Changing a nanobody's interface with a DUF1902 protein

The target is a DUF1902 domain-containing protein from Acetobacteraceae.

Target sequence: MTKFTIRAHWDTDARVWWAESEDVPGLVAEAETHEALIADLRMIVPELLMLNTPEVHHDRMIMSIISDQAEEVSYA

Starting nanobody, numbered sequentially along the chain: QVQLQESGGGSVQPGGSLTLSCAASGYTYSIALMGWFRQAPGKENEGVAAINLRDGETTYADSVKGRFTISRDNAKDTVYLRMNSLKPEDTAIYYCASGFSSRFSERTMQYWGQGTQVTVSS

Modelled complex:
């Protein structure tokens, strides 16, 4: 089992989620919703691993997604 | 290994035309989008044009609509940017980029070329 940590960030100005990872070389991803980001990552991560590290085969791969979103709140 | 190679840059006078080419190699058929970004001196990188490799849909920055045309060859491994009615403001390094998402953004482009200079001056 190999675990790949992916960090997702909400960009308040652009209103998108974007992702990065030290464990997946070359990973960039951006989507309007968290669900769309995860769907993209399911396709992108295995493809990048096959293209960029073809000498390594992982029997079982786990994406561990850590997401960060800051929201301003106020009293009613 | 995925590689993108640009060609076709150069110097032209205002009102002139250039066509840029980007040849891609080392891909699987999973690449969804190819496109062009540009960076002028002292400016941030700007998306210029993109083509969806699956359905041929094109996207253009407002500043180039009507003047630039993105297209692809039948093998879908080469993308072209035909630039007409060039202005001094179009002067920049032009970069080819590709990604697995159909969303046109710097943060969706997995692979980048080295860049080719376009200069528009009298």
């Amino acid at each position: 089992m190999t675990k790949f940590t992916i960090r997702a960030h909400w960009d308040t100005d652009a209103r998108v989620w974007w992702a990065e990872s030290e464990d997946v070389p070359g990973l960039v991803a951006e989507a309007e919703t968290h669900e769309a980001l995860i769907a993209d990552l399911r396709m992108i991560v295995p493809e990048l691993l096959m293209l960029n590290t073809p000498e390594v085969h992982h029997d079982r791969m786990i994406m561990s997604i850590i997401s960060d979103q800051a929201e301003e709140v106020s009293y009613a | 290994q995925v590689q993108l190679q640009e060609s076709g840059g150069g110097s032209v006078q205002p009102g002139g035309s250039l066509t840029l080419s980007c040849a891609a190699s080392g891909y699987t058929y999973s690449i969804a989008l190819m496109g062009w970004f540009r960076q002028a001196p002292g400016k941030e990188n700007e998306g210029v044009a993109a083509i969806n490799l699956r359905d041929g849909e094109t996207t253009y920055a407002d500043s180039v609509k009507g003047r630039f045309t993105i297209s692809r060859d039948n093998a879908k491994d080469t993308v072209y940017l035909r630039m007409n009615s060039l202005k001094p403001e179009d002067t920049a390094i032009y970069y080819c980029a590709s990604g697995f998402s159909s969303r046109f953004s710097e943060r969706t482009m997995q692979y980048w070329g080295q860049g080719t200079q376009v200069t528009v001056s009298s």

All structures and binding effects here are computed predictions, and none comes from experimental measurement.

The first mutant changes the binder at Ser30Tyr in CDR1, Arg54Asp in CDR2 and Gln110His in CDR3. Ser30 hydrogen-bonds to target Glu47, Arg54 has no lasting contact, and Gln110 hydrogen-bonds to the target's Val28 backbone while resting on Leu48. Predicted affinity rises sharply, and this mutant becomes the parent sequence, on which further changes are made. His110 keeps both contacts and adds target Ile44, while Tyr30 and Asp54 make no persistent contact. Binder Tyr29 and Tyr111 gain packing against target Met50 and Leu51, respectively. Better coverage of nonpolar surface may explain the rise, though no single change can be credited.

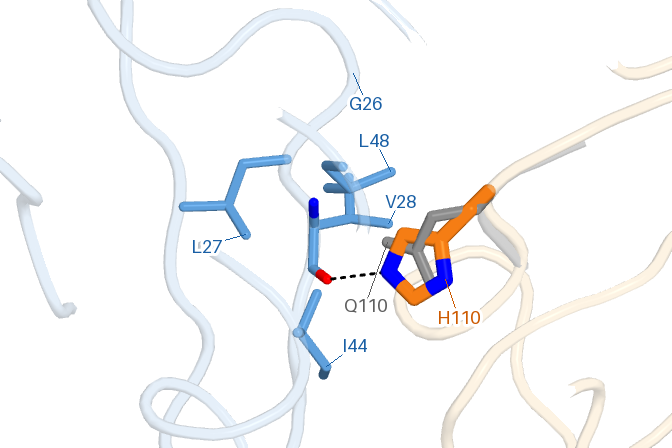
Gln110His near target Val28, Ile44 and Leu48, with the old side chain gray, the new one orange and target residues blue. Dashes in these pictures mark polar contacts in a single prediction; the text goes by what most predictions agree on, which may be fewer bonds.

Next come Arg103Tyr, Thr108Tyr and Tyr111Ile, all in CDR3. Arg103 forms salt bridges with target Glu30 and Glu32, Thr108 leans on that same Glu30, and Tyr111 contacts target Leu48, Leu51 and Asn52, hydrogen-bonding to the last. Predicted affinity falls steeply, and the mutant has no reliable pose from which to read contacts. Tyrosine cannot replace arginine's charge, and isoleucine has no hydrogen-bonding side chain, so either loss could matter.

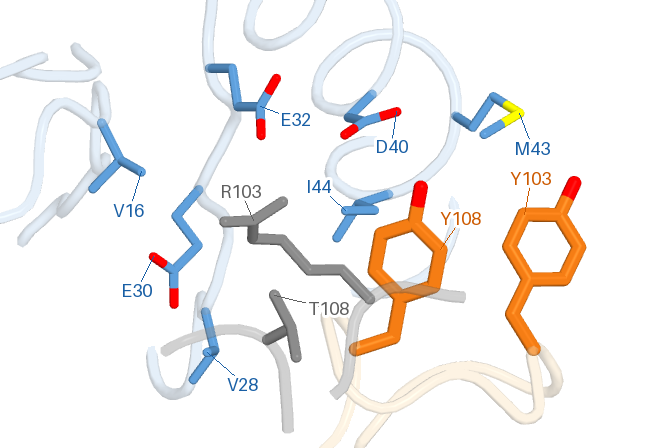
Thr108Tyr and Arg103Tyr beside target Val28, Glu30 and Glu32.

Another mutant combines Tyr27Lys, His110Phe and Tyr111His. Tyr27, in CDR1, only grazes target Leu51, whereas His110 bonds to the target's Val28 backbone and Tyr111 to its Asn52. The result is a large fall in predicted affinity, with an uncertain pose. Phenylalanine retains a ring but lacks histidine's nitrogens, which suggests that packing alone may not suffice at position 110.

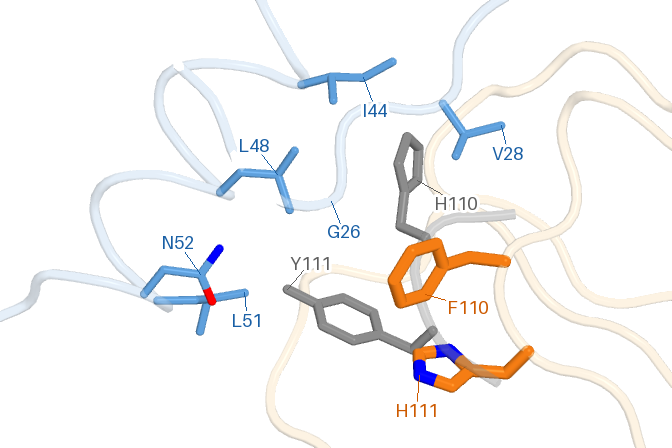
His110Phe and Tyr111His near target Val28, Leu48, Leu51 and Asn52.

Ser101Asn, Arg103Tyr and Arg107Leu all lie in CDR3. Ser101 brushes target Asp40, and Arg103 pairs with the target's glutamates. Arg107 forms salt bridges with target Asp11 and Glu30, lies against Trp18 and makes a backbone-to-backbone hydrogen bond with Ala29. Predicted affinity falls far below the parent's, and no dependable complex emerges. Removing both arginines probably leaves this acidic patch without charge partners.

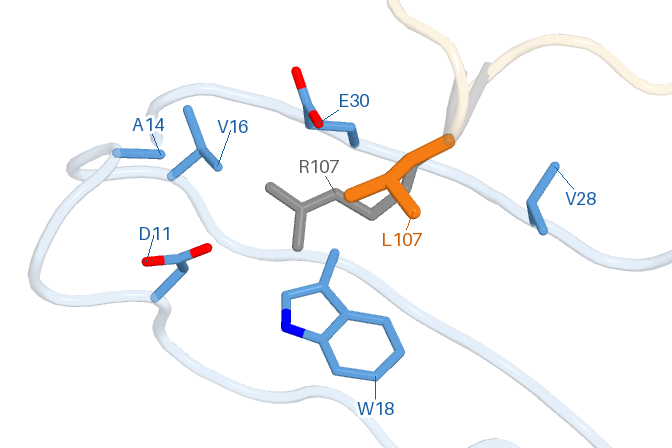
Arg107Leu, overlaid on the parent pose, with target Asp11, Trp18 and Glu30.

The next changes are Tyr27Arg, Phe100Leu and Ser102Arg. Tyr27 skims target Leu51, Phe100 in CDR3 sits on the target's helical Ile44, Glu47, Leu48 and Leu51, and Ser102 has no stable partner. Predicted affinity rises, and all three changes enter the parent sequence. Arg27 hydrogen-bonds to the target's Met50 backbone and packs against Leu51, Leu100 keeps phenylalanine's contacts, and Arg102 finds no partner. Binder Tyr30 now reaches target Glu47 and Met50, and binder Gln1 bonds backbone to backbone with target Leu51, while binder Val2, Tyr29 and Tyr111 lose some packing. A better seating of CDR1 on the helix may be responsible, perhaps helped by added positive charge facing an acidic target.

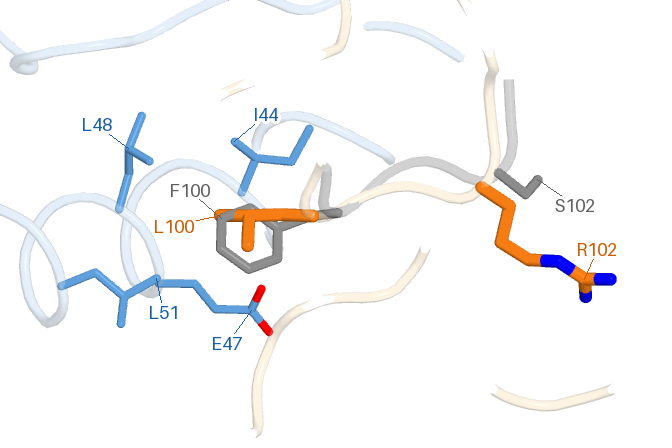
Phe100Leu and Ser102Arg with target Ile44, Glu47, Leu48 and Leu51.

Glu57Asp, Ser101Ala and Thr108Ala follow. Glu57 in CDR2 makes no regular contact, Ser101 lightly touches target Met43 and Ile44, and Thr108 rests on target Glu30. Predicted affinity is essentially unchanged, so the parent stays. Asp57 remains unengaged, both alanines only brush the target, and binder His110 loses packing on target Val28. Unless opposing effects cancel, the serine and threonine hydroxyls seem to contribute little.

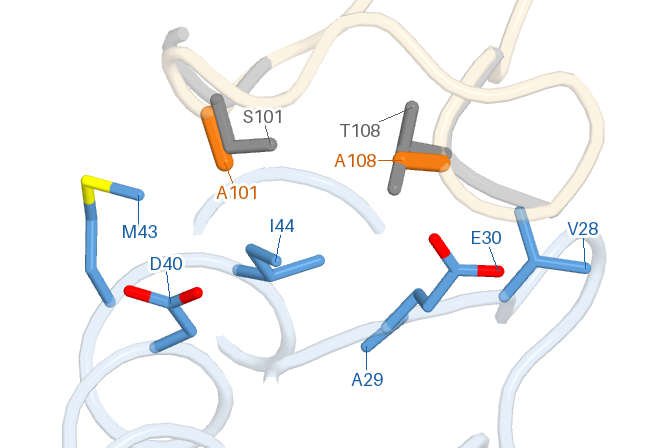
Thr108Ala and Ser101Ala near target Val28, Glu30, Met43 and Ile44.

Thr108Ala returns with Tyr29Glu and Ser101Arg. Thr108 still leans on target Glu30, Tyr29 now has no lasting contact, and Ser101 is just within reach of the target's helix. Here predicted affinity rises, and the mutant becomes the parent sequence. Arg101 lies across target Asp40, Met43 and Ile44 and forms a salt bridge with Glu47, while binder Leu100 gives up target Ile44 and Glu47. Glu29 stays unengaged, and Ala108 makes only glancing contact. Arg101 is the likeliest contributor, since its long aliphatic stem and charged tip suit a mixed nonpolar and acidic surface, but it is not tested alone.

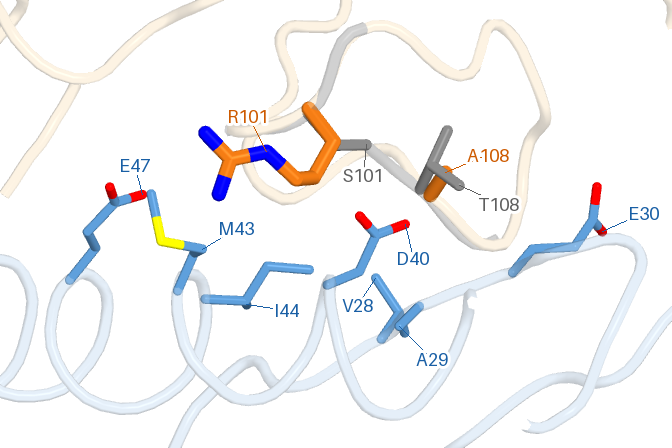
Ser101Arg and Thr108Ala with target Glu30, Asp40, Met43, Ile44 and Glu47.

Ser105Ala, Arg107Asp and His110Trp alter CDR3. Ser105 hydrogen-bonds to target Glu30, Arg107 pairs with target Asp11 and Glu30, and His110 sits among target Val28, Ile44 and Leu48. Predicted affinity falls heavily, and the binder cannot be placed with confidence. Aspartate would bring a negative charge to an acidic patch, alanine removes a hydrogen-bond donor, and tryptophan may be too bulky.

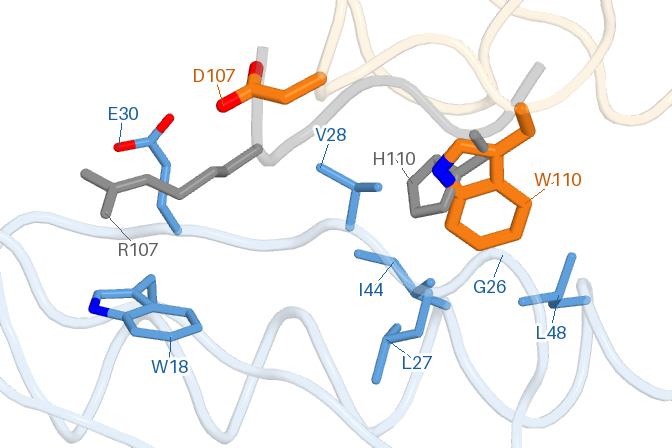
His110Trp and Arg107Asp near target Trp18, Val28, Glu30 and Leu48.

The following mutant carries Tyr30Met, Ser105Tyr and Arg107Met. Binder Tyr30 covers target Glu47, Met50 and Leu51, while Ser105 and Arg107 converge on target Glu30. There is a steep fall in predicted affinity, without a trustworthy pose. Methionine mimics arginine's stem but not its charge, and tyrosine would hold its hydroxyl much farther out than serine does.

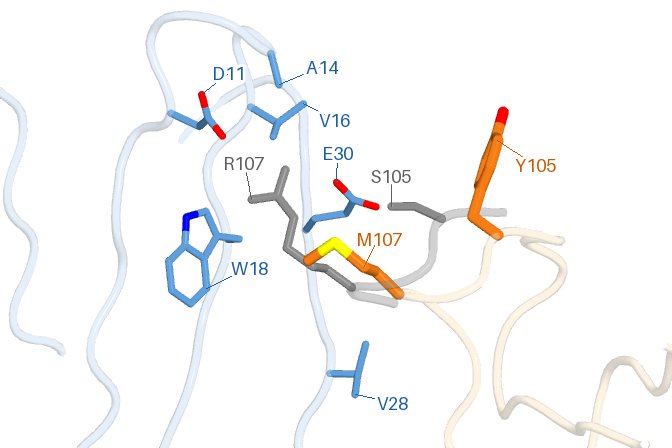
Arg107Met and Ser105Tyr beside target Asp11, Trp18 and Glu30.

Tyr30Trp, Leu100Ile and Tyr111Phe change residues that all touch target Leu51. Tyr30 also meets target Glu47 and Met50, Leu100 meets target Leu48, and Tyr111 hydrogen-bonds to target Asn52. Predicted affinity falls, though the complex stays defined. Trp30 keeps tyrosine's contacts, Ile100 trades target Leu51 for Ile44, and Phe111 loses target Asn52. Binder Arg101 and His110 also shed some packing, while Arg103 gains a bond to the target's Glu30 backbone. The missing hydroxyl at 111 and the different branching at 100 are both plausible costs.

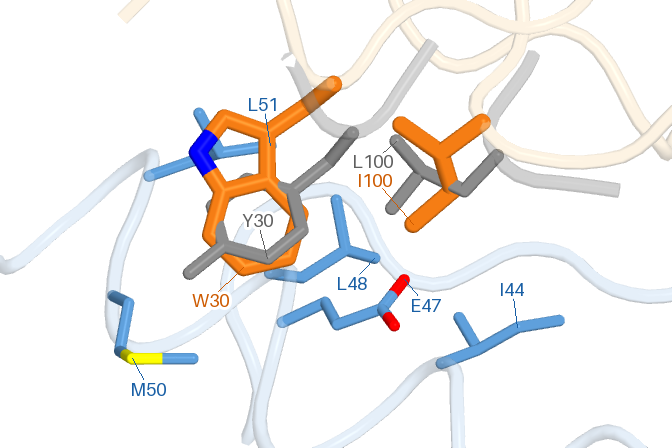
Leu100Ile and Tyr30Trp against target Ile44, Glu47, Leu48, Met50 and Leu51.

Then come Tyr30Asp, Arg107Lys and Met109Asn. Tyr30 lies on the target's helix, Arg107 bridges target Asp11 and Glu30, and Met109 in CDR3 grazes target Val28. Predicted affinity falls a long way, leaving the pose unresolved. Lysine preserves the charge but lacks arginine's flat, multiply hydrogen-bonding tip. Aspartate near target Glu47 could be just as costly, so the blame cannot be assigned.

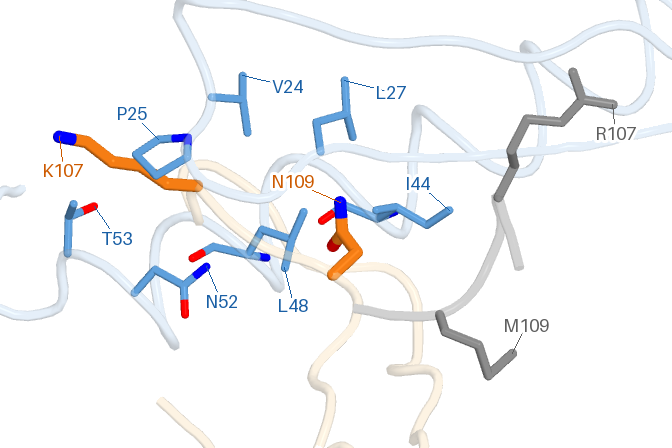
Arg107Lys and Met109Asn, overlaid on the parent pose, with target Leu27, Ile44 and Leu48.

Arg107Leu, Ala108Ile and His110Leu are tried together. Arg107 holds its salt bridges, Ala108 brushes target Val28 and Glu30, and His110 bonds to the target's Val28 backbone. A large fall in predicted affinity follows, with no convincing placement. Extra nonpolar bulk apparently cannot substitute for these directional polar interactions.

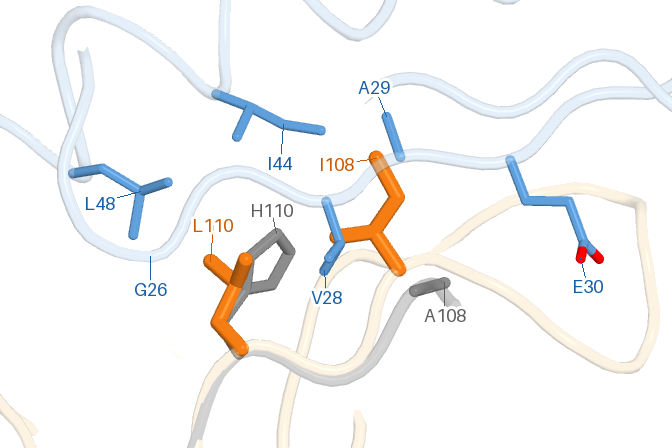
His110Leu and Ala108Ile, overlaid on the parent pose, near target Val28, Glu30 and Leu48.

In the next mutant the changes are Ser105Arg, Ala108Glu and Tyr111Pro. Ser105 and Ala108 both sit by target Glu30, and Tyr111 contacts target Leu51 and Asn52. Predicted affinity falls sharply, and the binding geometry is uncertain. Arginine may not fit where serine does, glutamate could repel target Glu30, and proline removes the aromatic ring while constraining the backbone.

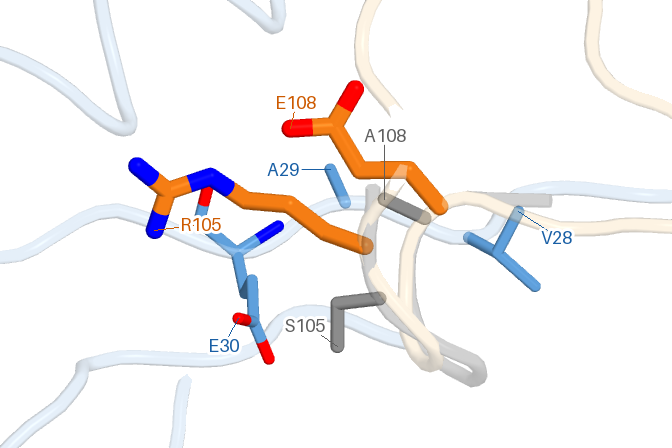
Ala108Glu and Ser105Arg beside target Val28, Ala29 and Glu30.

Arg101Leu comes with Ser105Thr and Ala108Pro. Arg101 spans the target's helix to reach Glu47, Ser105 bonds to target Glu30, and Ala108 has only slight contact. The mutant's predicted affinity falls substantially, and its pose is unreliable. Leucine cannot form the salt bridge, and proline may distort the loop immediately beside Arg107.

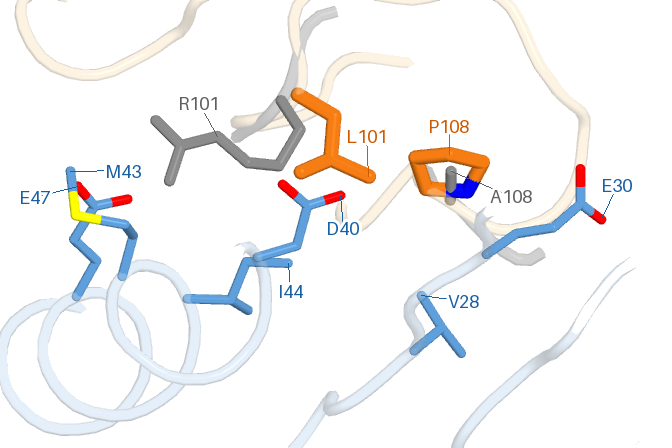
Arg101Leu and Ala108Pro, overlaid on the parent pose, with target Glu30, Met43, Ile44 and Glu47.

Leu100Ile reappears with Arg103Gln and Tyr111Arg. Leu100 rests on target Leu48 and Leu51, Arg103 pairs with target Glu30 and Glu32, and Tyr111 meets target Leu51 and Asn52. Predicted affinity falls steeply, with no settled complex. Because Ile100 allowed a defined pose earlier, suspicion leans toward the lost charge at 103 or the lost ring at 111.

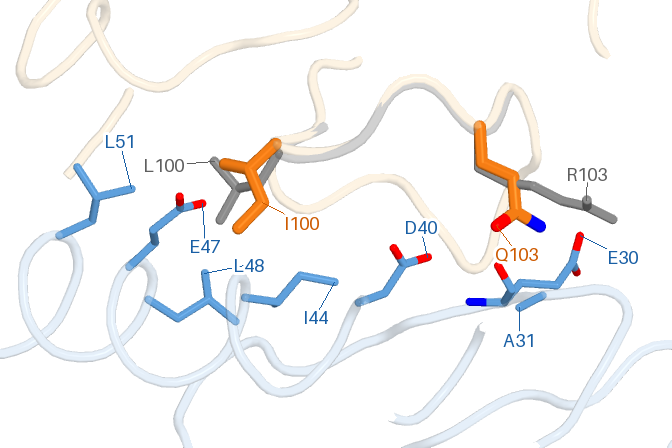
Leu100Ile and Arg103Gln, overlaid on the parent pose, near target Glu30, Leu48 and Leu51.

Tyr30Ala, Ser105Thr and Arg107His replace a ring on target Glu47, Met50 and Leu51, a hydroxyl bonded to target Glu30, and the arginine between target Asp11 and Glu30. The fall in predicted affinity is large, but this time the contacts can be read. Ala30 reaches only target Leu51, and Thr105 keeps the hydrogen bond. His107 packs against target Trp18 and Glu30 but loses the salt bridges and the backbone bond to Ala29. Contacts also shift along the helix, where binder Arg101 gains a salt bridge with target Asp40. The losses at binder positions 107 and 30 probably outweigh such gains.

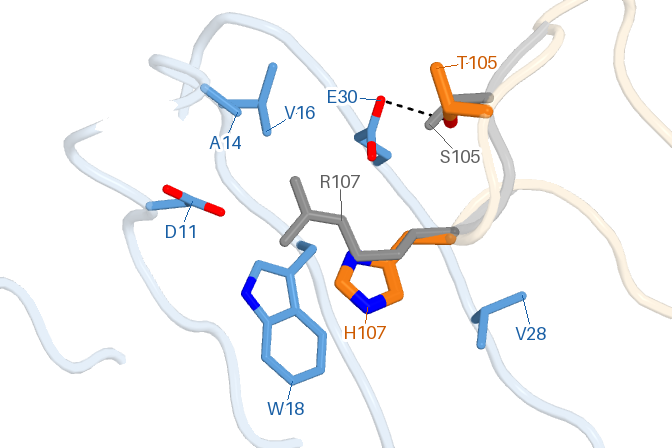
Arg107His and Ser105Thr with target Asp11, Trp18 and Glu30.

Another mutant joins Arg101Phe, Ser105Thr and Arg107Met. Arg101 pairs with target Glu47, while Ser105 and Arg107 engage target Glu30. Predicted affinity falls markedly, and no credible pose is found. Since threonine can keep serine's hydrogen bond, the removal of both positive charges is the likelier cause.

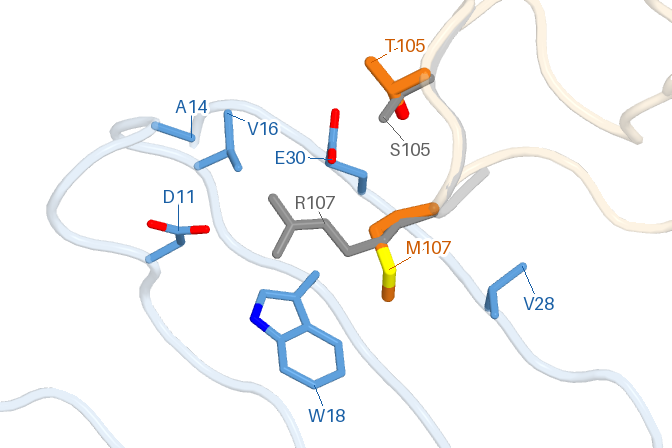
Arg107Met and Ser105Thr, overlaid on the parent pose, beside target Asp11, Trp18 and Glu30.

Arg103Asn, Arg107Gly and Tyr111Phe change both arginines that pair with target Glu30, along with the tyrosine bonded to target Asn52. Once more predicted affinity falls far, and the pose is doubtful. Neither asparagine nor glycine can form a salt bridge, and glycine may also loosen the backbone that pairs with target Ala29.

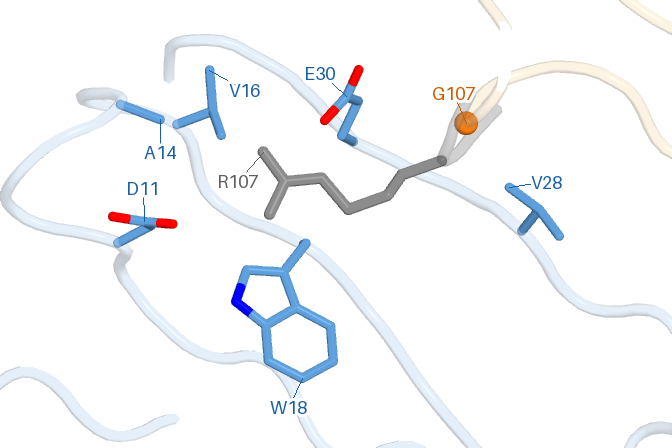
Arg107Gly near target Asp11, Trp18 and Glu30.

Arg27Met, Tyr30Asp and His110Tyr involve both CDR1 and CDR3. Arg27 now packs on target Leu51, Tyr30 covers target Glu47, Met50 and Leu51, and His110 bonds to the target's Val28 backbone. Predicted affinity falls greatly, without a well-defined complex. CDR1 loses a ring and becomes more negative beside target Glu47, while tyrosine at 110 may be too long to reproduce histidine's bond.

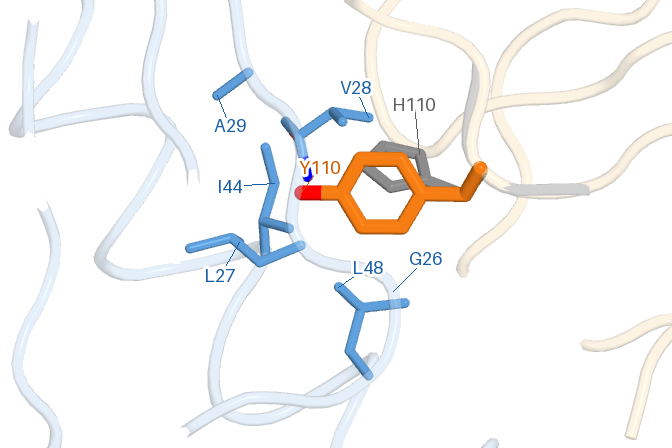
His110Tyr, overlaid on the parent pose, with target Val28, Ile44 and Leu48.

The best design overall is the parent sequence established by the seventh mutant. It carries Tyr27Arg, Tyr29Glu, Ser30Tyr, Arg54Asp, Phe100Leu, Ser101Arg, Ser102Arg, Thr108Ala and Gln110His. Its predicted affinity is far above that of the start, and its interface is modelled with confidence.

Final sequence: QVQLQESGGGSVQPGGSLTLSCAASGRTEYIALMGWFRQAPGKENEGVAAINLDDGETTYADSVKGRFTISRDNAKDTVYLRMNSLKPEDTAIYYCASGLRRRFSERAMHYWGQGTQVTVSS

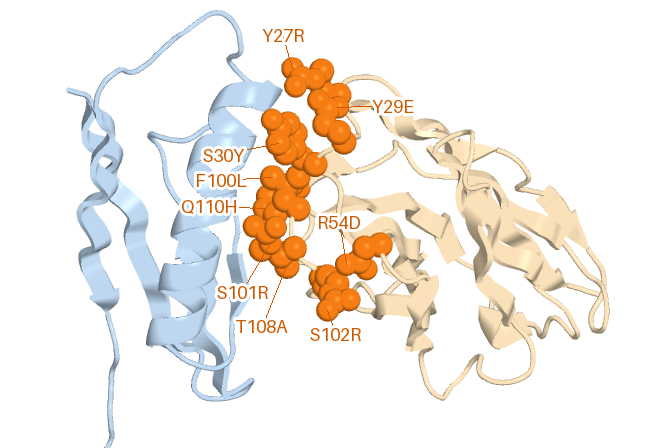
The whole final complex, with the target pale blue, the binder pale orange and side chains that differ from the start as orange spheres.

For this target, the predictions favor a binder that supplies positive charge to the acidic patch at Asp11, Glu30 and Glu32 while covering the nonpolar helical surface from Met43 to Leu51. Binder Arg103 and Arg107 serve the acidic patch, supported by a small hydroxyl side chain at 105. On the helix, the favored binder residues are Arg101 for packing and a salt bridge with target Glu47, leucine or phenylalanine at 100, and Arg27 and Tyr30 near target Leu51. Binder His110 and Tyr111 combine packing with hydrogen bonds to the target's Val28 backbone and Asn52, respectively. Alanine suffices at binder position 108.

The predictions disfavor replacing binder Arg101, Arg103 or Arg107, placing acidic side chains near target Glu30 or Glu47, putting nonpolar or larger aromatic residues at binder position 110, and giving up binder Tyr30 or Tyr111. Because every mutant combines several changes, these preferences are inferred from recurring patterns rather than from isolated substitutions.